The binder, a nanobody of 115 residues, covered a surface formed by a short loop and the neighboring helices of phosphoribosyl-ATP pyrophosphatase from a Candidatus Bathyarchaeota archaeon. This surface offered exposed backbone groups, charged side chains of both signs, and several aromatic and aliphatic residues. All structures and effects on binding described here were computed rather than measured.

Target sequence: MTLEYLNELFEVIKRRVREKPEGSYVASIVKEGVDRVLGKFGEEAFEFASAVCGSGNKVSEAADLLFHYLIVLAASGIELEDVVKELEGRRRH

Starting binder sequence: QLQLVESGGGLVQAGGSMRLSCAASRNILYLSIGWHRQAPGKQRELVAKINRASTDYADSVKGRFTISRDNTKNTVYLQMNSLKVEDTAVYYCAAIDEFASATYWGQGTQVTVSS

Co-folded model of the target and the binder:
């Protein structure tokens, strides 16, 4: 299932953040510090908004934004499962 | 799967130049790619790397080697200038797929620098 891949990707990203293998893009931006990670996230958010408003590749930019969101979570010690649980908790009203 | 094929190696005189190519079997836009080398009796070492964030080089090759990529050809290049005998090694292309847990290696290409 494609949504199950999201959990797998997050586990890969967490390992890259922890182990920082030489050459890895994720490791590169994490080594530069949290400001770099957040800066990349902000850039991708802007690129996605521009694609939605324009004629760019919306799915590609959406995927880049999601990928960088997961990097922010991993670098900040936030579990993806906890984010989902927060959203699930909001269903009960 | 990703396949990597190196080419461009061979014999060159000291002070000469050579360009290595690493052709990938699929799109390289989101790959993190590096050149490594292994001289006889030595451990394999990273020579140069390129990813979406940066390029970086081993101190021993800074100013002499340049890594670049052509996304339209799915190819990464290593331009080697001012070659020295100690640059003699088997050069390997390696790629990290940031969306998977896999690292991929090419077969290697021999570079021999004669004095």
């Amino acid at each position: 299932m494609t949504l199950e891949y999201l959990n797998e990707l997050f586990e890969v990203i967490k390992r890259r953040v922890r182990e920082k293998p030489e050459g890895s893009y994720v490791a590169s931006i994490v080594k530069e510090g949290v400001d770099r990670v957040l800066g990349k996230f902000g850039e991708e958010a802007f690129e996605f908004a521009s694609a939605v408003c324009g004629s760019g590749n919306k799915v590609s930019e959406a995927a880049d934004l999601l990928f960088h969101y997961l990097i922010v979570l991993a670098a900040s010690g936030i579990e993806l499962e906890d984010v989902v649980k927060e959203l699930e908790g909001r269903r009960r009203h | 799967q990703l396949q990597l094929v190196e080419s461009g190696g061979g014999l060159v005189q000291a002070g000469g130049s050579m360009r290595l190519s690493c052709a990938a079997s699929r799109n390289i836009l989101y790959l993190s790619i590096g050149w490594h080398r292994q001289a006889p009796g030595k451990q394999r070492e990273l020579v140069a790397k390129i990813n979406r964030a940066s390029t970086d080089y081993a101190d021993s090759v800074k100013g002499r080697f340049t890594i670049s990529r052509d996304n339209t050809k799915n190819t990464v290049y290593l331009q080697m200038n001012s070659l020295k005998v100690e640059d003699t090694a088997v050069y390997y292309c390696a790629a990290i797929d940031e969306f998977a847990s896999a690292t991929y290696w090419g077969q290697g290409t021999q570079v021999t620098v004669s004095s």

Residues are numbered sequentially along each chain, without an antibody numbering scheme. In the starting complex, the binder's three complementarity-determining regions (CDRs) gathered around target residues Glu22 to Ser28, where the loop ran into a helix. CDR2 also reached target Glu44 and Asp64, while CDR3 reached Tyr5, Leu9, Arg16 and Phe67. Each variant was made from, and compared with, the best design so far, called the working design.

Once leucine was introduced in place of Ile96 in CDR3, the binder was predicted to bind more weakly. Isoleucine had rested against target Gly23 and Ser24, whereas the variant could not be placed reliably on the target. The two side chains are equal in size but branch at different carbons, which suggested that shape mattered here. Isoleucine was retained.

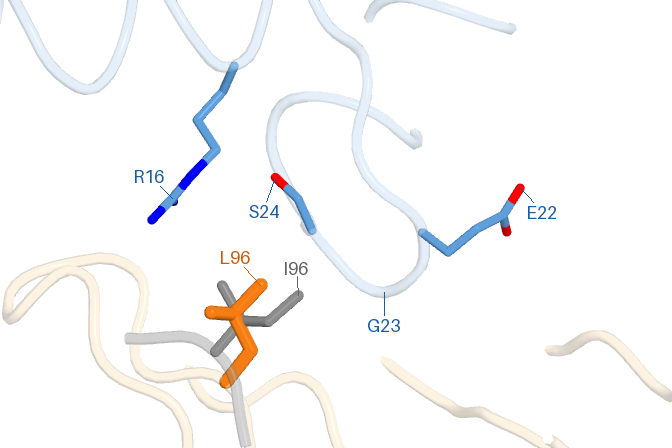
Leucine (orange) in place of binder Ile96 (gray), with target Arg16, Glu22, Gly23 and Ser24 in blue. Dashes in these pictures mark polar contacts in a single prediction; the text goes by what most predictions agree on, which may be fewer bonds.

The predicted effect of aspartate in place of Ile96 was strongly detrimental. Again no dependable binding geometry emerged. Aspartate would remove the nonpolar surface that covered the target loop and bring a negative charge near target Glu22, which may explain why it fared worse than leucine. The edit was discarded.

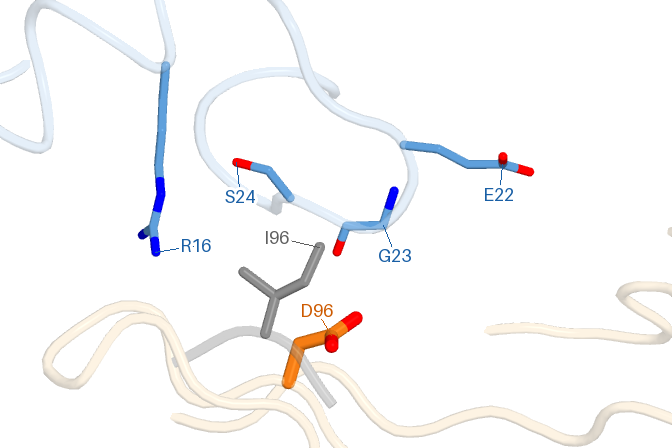
Aspartate in place of binder Ile96, with target Arg16 and Glu22 to Ser24.

With arginine in place of Phe99 in CDR3, the modelled binding was far looser than that of the working design. Phenylalanine had laid its ring against target Leu9 and Phe67 while its backbone hydrogen-bonded to Tyr5. The variant's position was uncertain, but a flexible, charged side chain was plausibly a poor partner for this hydrophobic patch. Phenylalanine stayed.

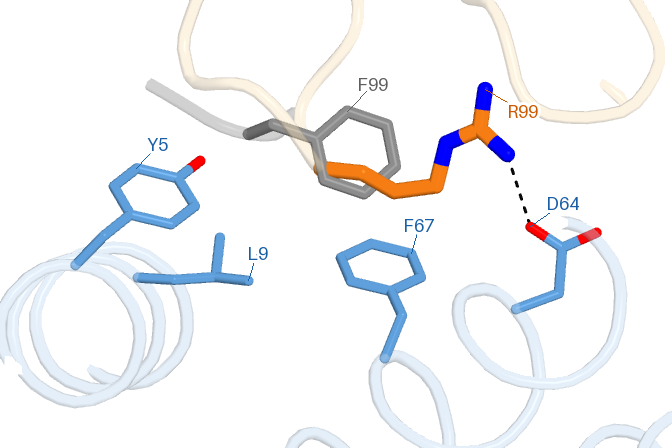
Arginine in place of binder Phe99, with target Tyr5, Leu9, Asp64 and Phe67.

For tyrosine in place of Glu98 in CDR3, the prediction was much worse binding. Glutamate had formed a salt bridge with target Arg16, fitted against Ser24 and Tyr25, and hydrogen-bonded to Ser24 and the backbone of Tyr25 and Val26. A carboxylate suits the start of a helix, where backbone amides lack their usual partners. A bulky, neutral ring probably could not reproduce this network, and the variant, which had no convincing docked arrangement, was set aside.

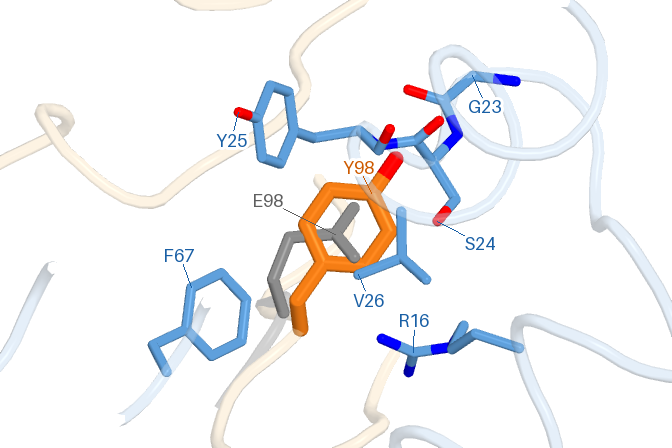
Tyrosine in place of binder Glu98, superimposed on the working design's pose, with target Arg16, Ser24, Tyr25 and Val26.

When tyrosine was put in place of Phe99, the nanobody became a tighter binder in the model. The new residue kept both the backbone hydrogen bond to target Tyr5 and the packing against Leu9 and Phe67. Its ring evidently still suited the patch, although no new contact accounted for the gain. This variant became the working design.

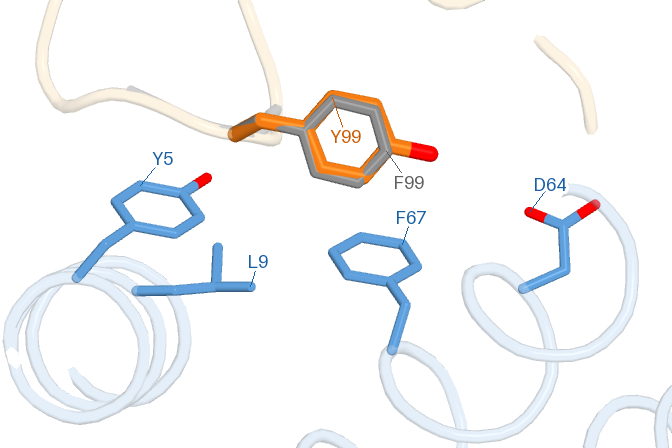
Tyrosine in place of binder Phe99, with target Tyr5, Leu9, Asp64 and Phe67.

The computed effect of proline in place of Tyr99 was severely unfavorable. Tyrosine had engaged target Leu9 and Phe67 through its ring and Tyr5 through its backbone, but no trustworthy complex was obtained with proline. Because proline has no aromatic ring, lacks an amide hydrogen and constrains the main chain, it could have disturbed both kinds of contact. Tyrosine was kept.

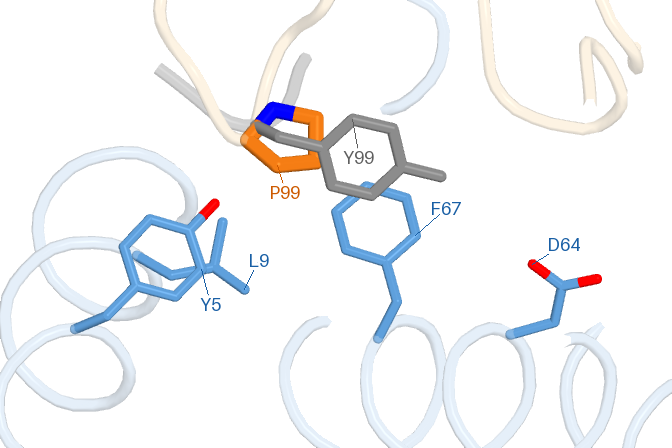
Proline in place of binder Tyr99, with target Tyr5, Leu9, Asp64 and Phe67.

A variant with histidine in place of Lys49 in CDR2 was expected to bind more tightly than the working design. In that design, lysine lay against target Gly23 and hydrogen-bonded to Ser28; histidine kept only the Gly23 contact. A compact ring may sit against glycine's exposed backbone with less loss of freedom than a long lysine chain, though the contacts alone did not explain the improvement. His49 was carried forward with Tyr99.

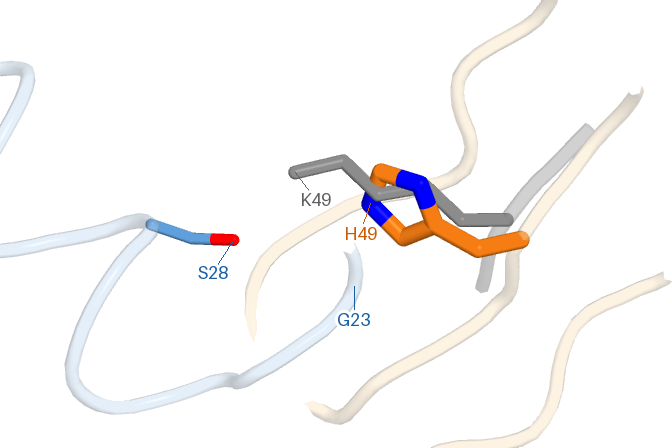
Histidine in place of binder Lys49, with target Gly23 and Ser28.

Threonine in place of Glu98 gave much poorer predicted binding. The variant could not be docked with any certainty. Threonine can form hydrogen bonds, but it is uncharged and was probably too short to link target Arg16 with Ser24 and the Tyr25 backbone as glutamate had. The working design was unchanged.

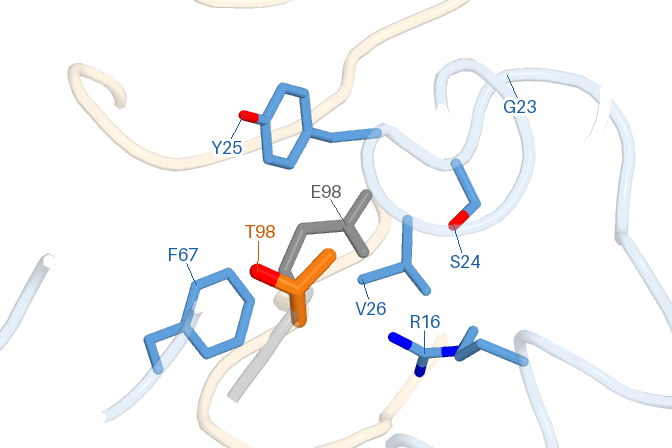
Threonine in place of binder Glu98, superimposed on the working design's pose, with target Arg16, Ser24, Tyr25 and Val26.

Once leucine was introduced in place of Ile96, now alongside His49 and Tyr99, predicted binding weakened. Leucine touched target Arg16 and Ser24, where isoleucine had touched Gly23 and Ser24. Binder Ser32 and Glu98 gained hydrogen bonds to the backbone of target Gly23 and Val26, respectively, but Glu98 lost its salt bridge to Arg16. Leucine may therefore have disturbed the arginine at a cost that the added bonds did not repay. Isoleucine again stayed.

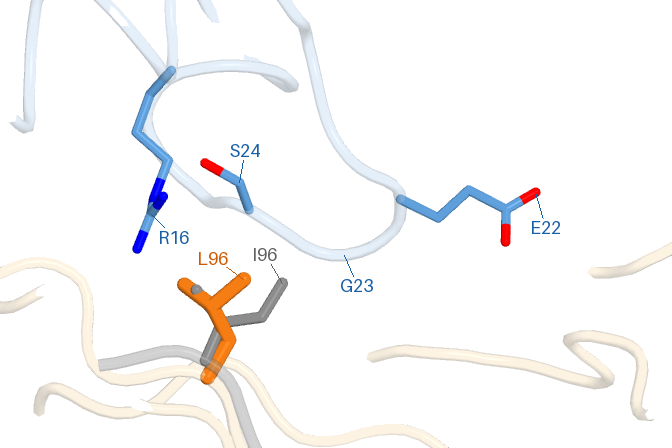
Leucine in place of binder Ile96, with target Arg16, Glu22, Gly23 and Ser24.

The modelled effect of serine in place of Ala100 in CDR3 was favorable. Both residues hydrogen-bonded to target Arg16 through the backbone, and neighboring binder Tyr99 lost its contact with target Leu9, so the contacts offered no clear reason for the gain. A small hydroxyl group may have suited the solvent exposure or conformation of the loop. Ser100 joined the working design.

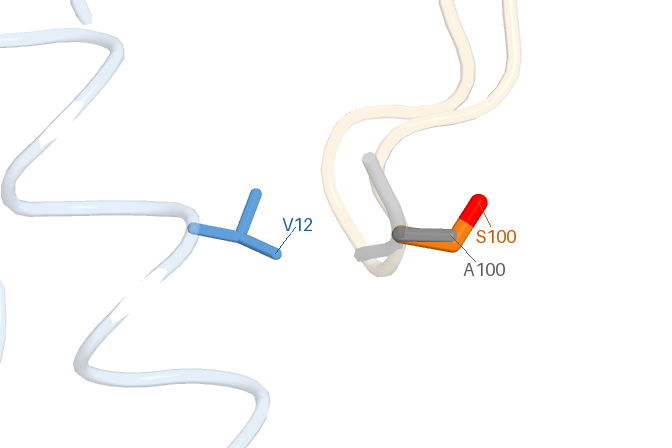
Serine in place of binder Ala100, with target Val12.

With glycine in place of Asp97 in CDR3, the binder was predicted to hold far more loosely than the working design. The backbone hydrogen bond to target Arg16 survived. Elsewhere, binder Ala53 lost a backbone hydrogen bond to target Arg36 and binder Ile96 lost contact with target Ser24, while binder Ser32 gained a bond to the target's Gly23 backbone and binder Tyr99 regained target Leu9. These scattered shifts suggested that aspartate helped maintain a loop shape that flexible glycine could not. The edit was rejected.

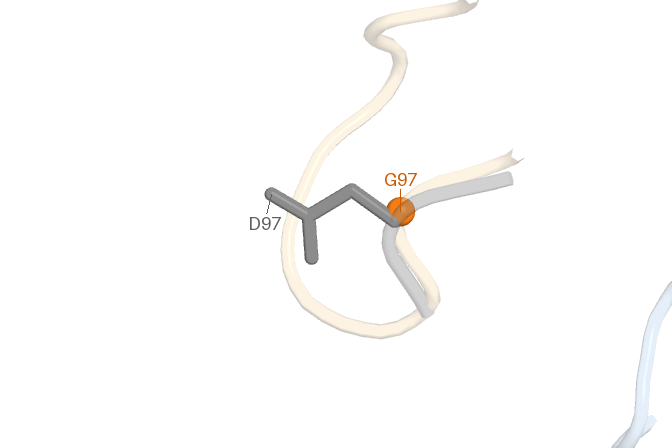
Glycine in place of binder Asp97, with no target residue near enough to be drawn.

For leucine in place of Arg52 in CDR2, the calculation indicated worse binding. Leucine preserved the packing against target Tyr25 but gave up the salt bridges to Glu44 and Asp64. Nonpolar contact thus appeared to be only part of arginine's contribution, with the acidic pair favoring a positive partner. Arginine was retained.

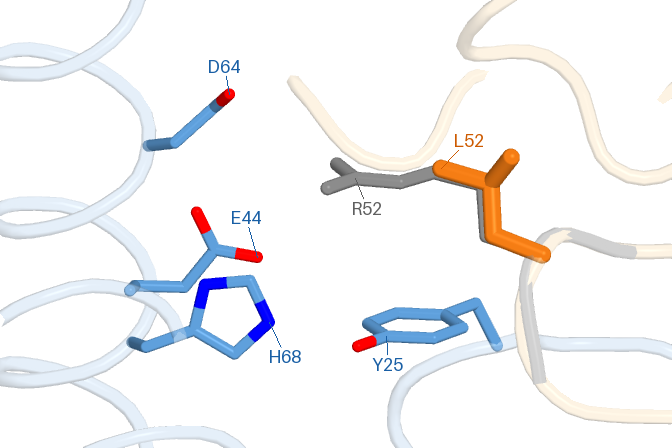
Leucine in place of binder Arg52, with target Tyr25, Glu44, Asp64 and His68.

When valine was put in place of Glu98, the nanobody became a much weaker binder in the model. No reliable placement was found, and the edit was dropped. A valine side chain could neither pair with target Arg16 nor hydrogen-bond to Ser24 and Tyr25. Aromatic, small polar and aliphatic replacements had now all fared badly, pointing to a need for glutamate's charge and reach.

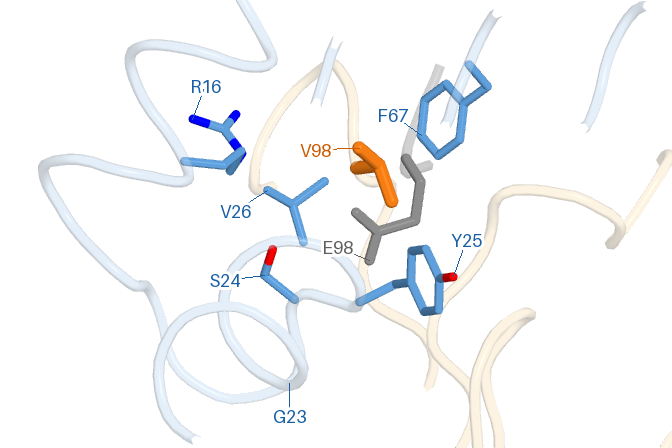
Valine in place of binder Glu98, with target Arg16, Ser24, Tyr25 and Val26.

The effect of glutamate in place of Ser32 in CDR1 was predicted to be detrimental. Serine had hydrogen-bonded to the backbone of target Tyr25, whereas glutamate merely leaned against that residue. Binder Glu98 gained a bond to the backbone of target Val26, but this apparently did not compensate. A short hydroxyl side chain seemed the better match for the nearby main chain, and serine remained.

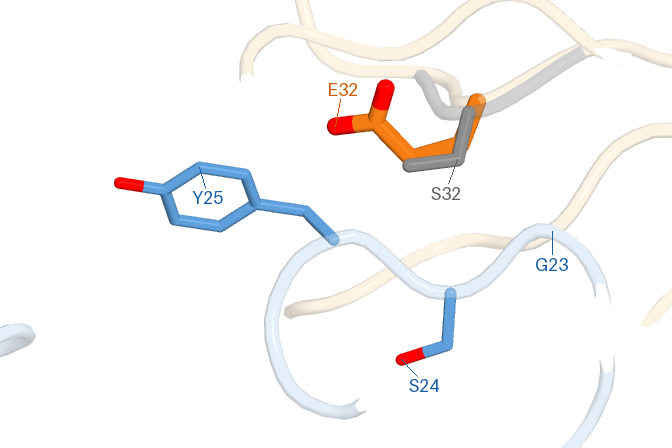
Glutamate in place of binder Ser32, with target Gly23, Ser24 and Tyr25.

A variant with glycine in place of Ser101 in CDR3 was expected to bind more loosely than the working design. Serine had only grazed target Val12, Arg15 and Arg16. Glycine made a backbone hydrogen bond to Arg16, but binder Asp97 and Ser100 both lost theirs to the same residue. The added flexibility probably let the loop rearrange around the arginine, and the edit was not kept.

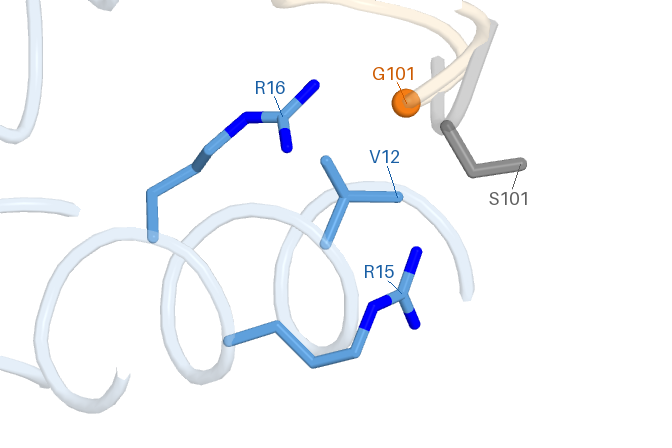
Glycine in place of binder Ser101, with target Val12, Arg15 and Arg16.

Tyrosine in place of Ser32 gave far worse computed binding. The variant had no well-defined position on the target. Its large ring probably could not fit where serine had bonded to the backbone of target Tyr25, a reading consistent with the milder penalty for glutamate. Serine was kept.

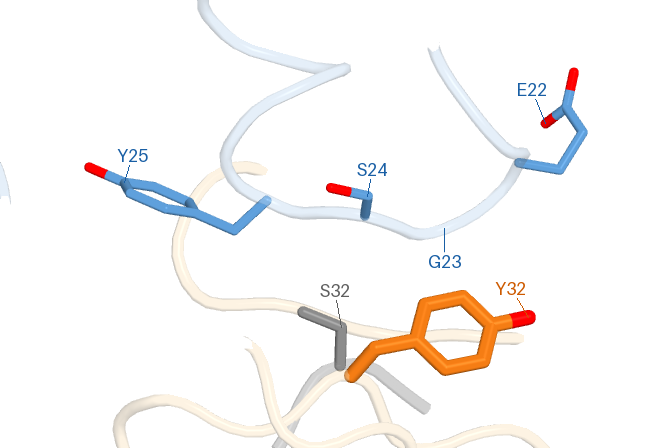
Tyrosine in place of binder Ser32, with target Glu22 to Tyr25.

Once glycine was introduced in place of Ser54 in CDR2, predicted binding tightened. Serine had made only glancing contact with target Ser28, and glycine made no persistent contact at all. Binder Ala53 also lost its backbone hydrogen bond to target Arg36, so the contacts did not explain the result. Glycine permits backbone angles that are unfavorable for other residues and may have relaxed the CDR2 turn. The edit was adopted.

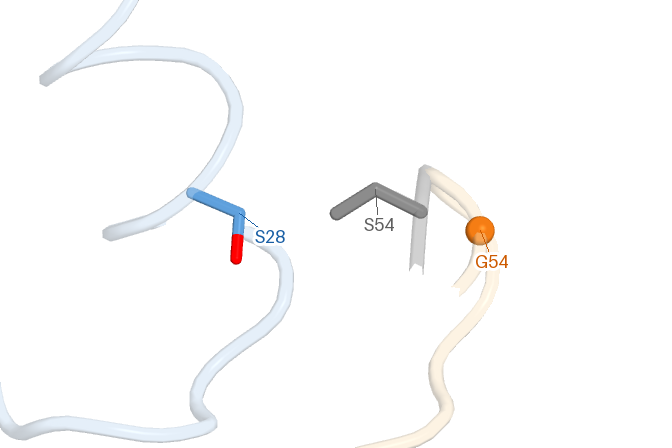
Glycine in place of binder Ser54, with target Ser28.

The best design overall combined His49, Gly54, Tyr99 and Ser100. Its interface was modelled with confidence, and it was predicted to bind far better than the starting design.

Final binder sequence: QLQLVESGGGLVQAGGSMRLSCAASRNILYLSIGWHRQAPGKQRELVAHINRAGTDYADSVKGRFTISRDNTKNTVYLQMNSLKVEDTAVYYCAAIDEYSSATYWGQGTQVTVSS

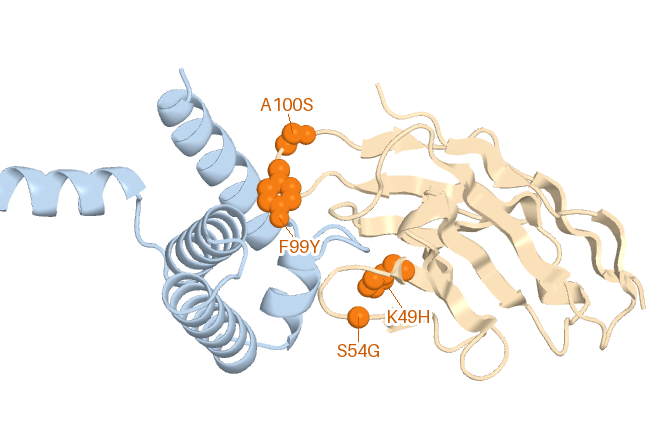
The final complex, with the target in pale blue, the binder in pale orange and the side chains that differ from the start as orange spheres.

Taken together, the predictions favored a binder that fitted closely around target Gly23 to Tyr25 and paired with the charges nearby. Binder position 98 called for glutamate, to link target Arg16 with Ser24 and the Tyr25 backbone, and position 52 for arginine, to cover target Tyr25 and meet Glu44 and Asp64. Small, polar serine was preferred at binder position 32, isoleucine at 96, and an aromatic ring, best tyrosine, at 99 against target Phe67. Binder Leu46, Asn51 and Ala53 also contacted the target but were not varied.

Around this core, the predictions favored histidine at binder position 49, glycine at 54 and serine at 100, although none added a contact. They disfavored neutral replacements at 98, loss of the positive charge at 52, larger side chains at 32, altered branching or a negative charge at 96, and arginine or proline at 99. They also disfavored glycine at 97 and 101, where CDR3 appeared to need a firm shape to present its backbone to target Arg16.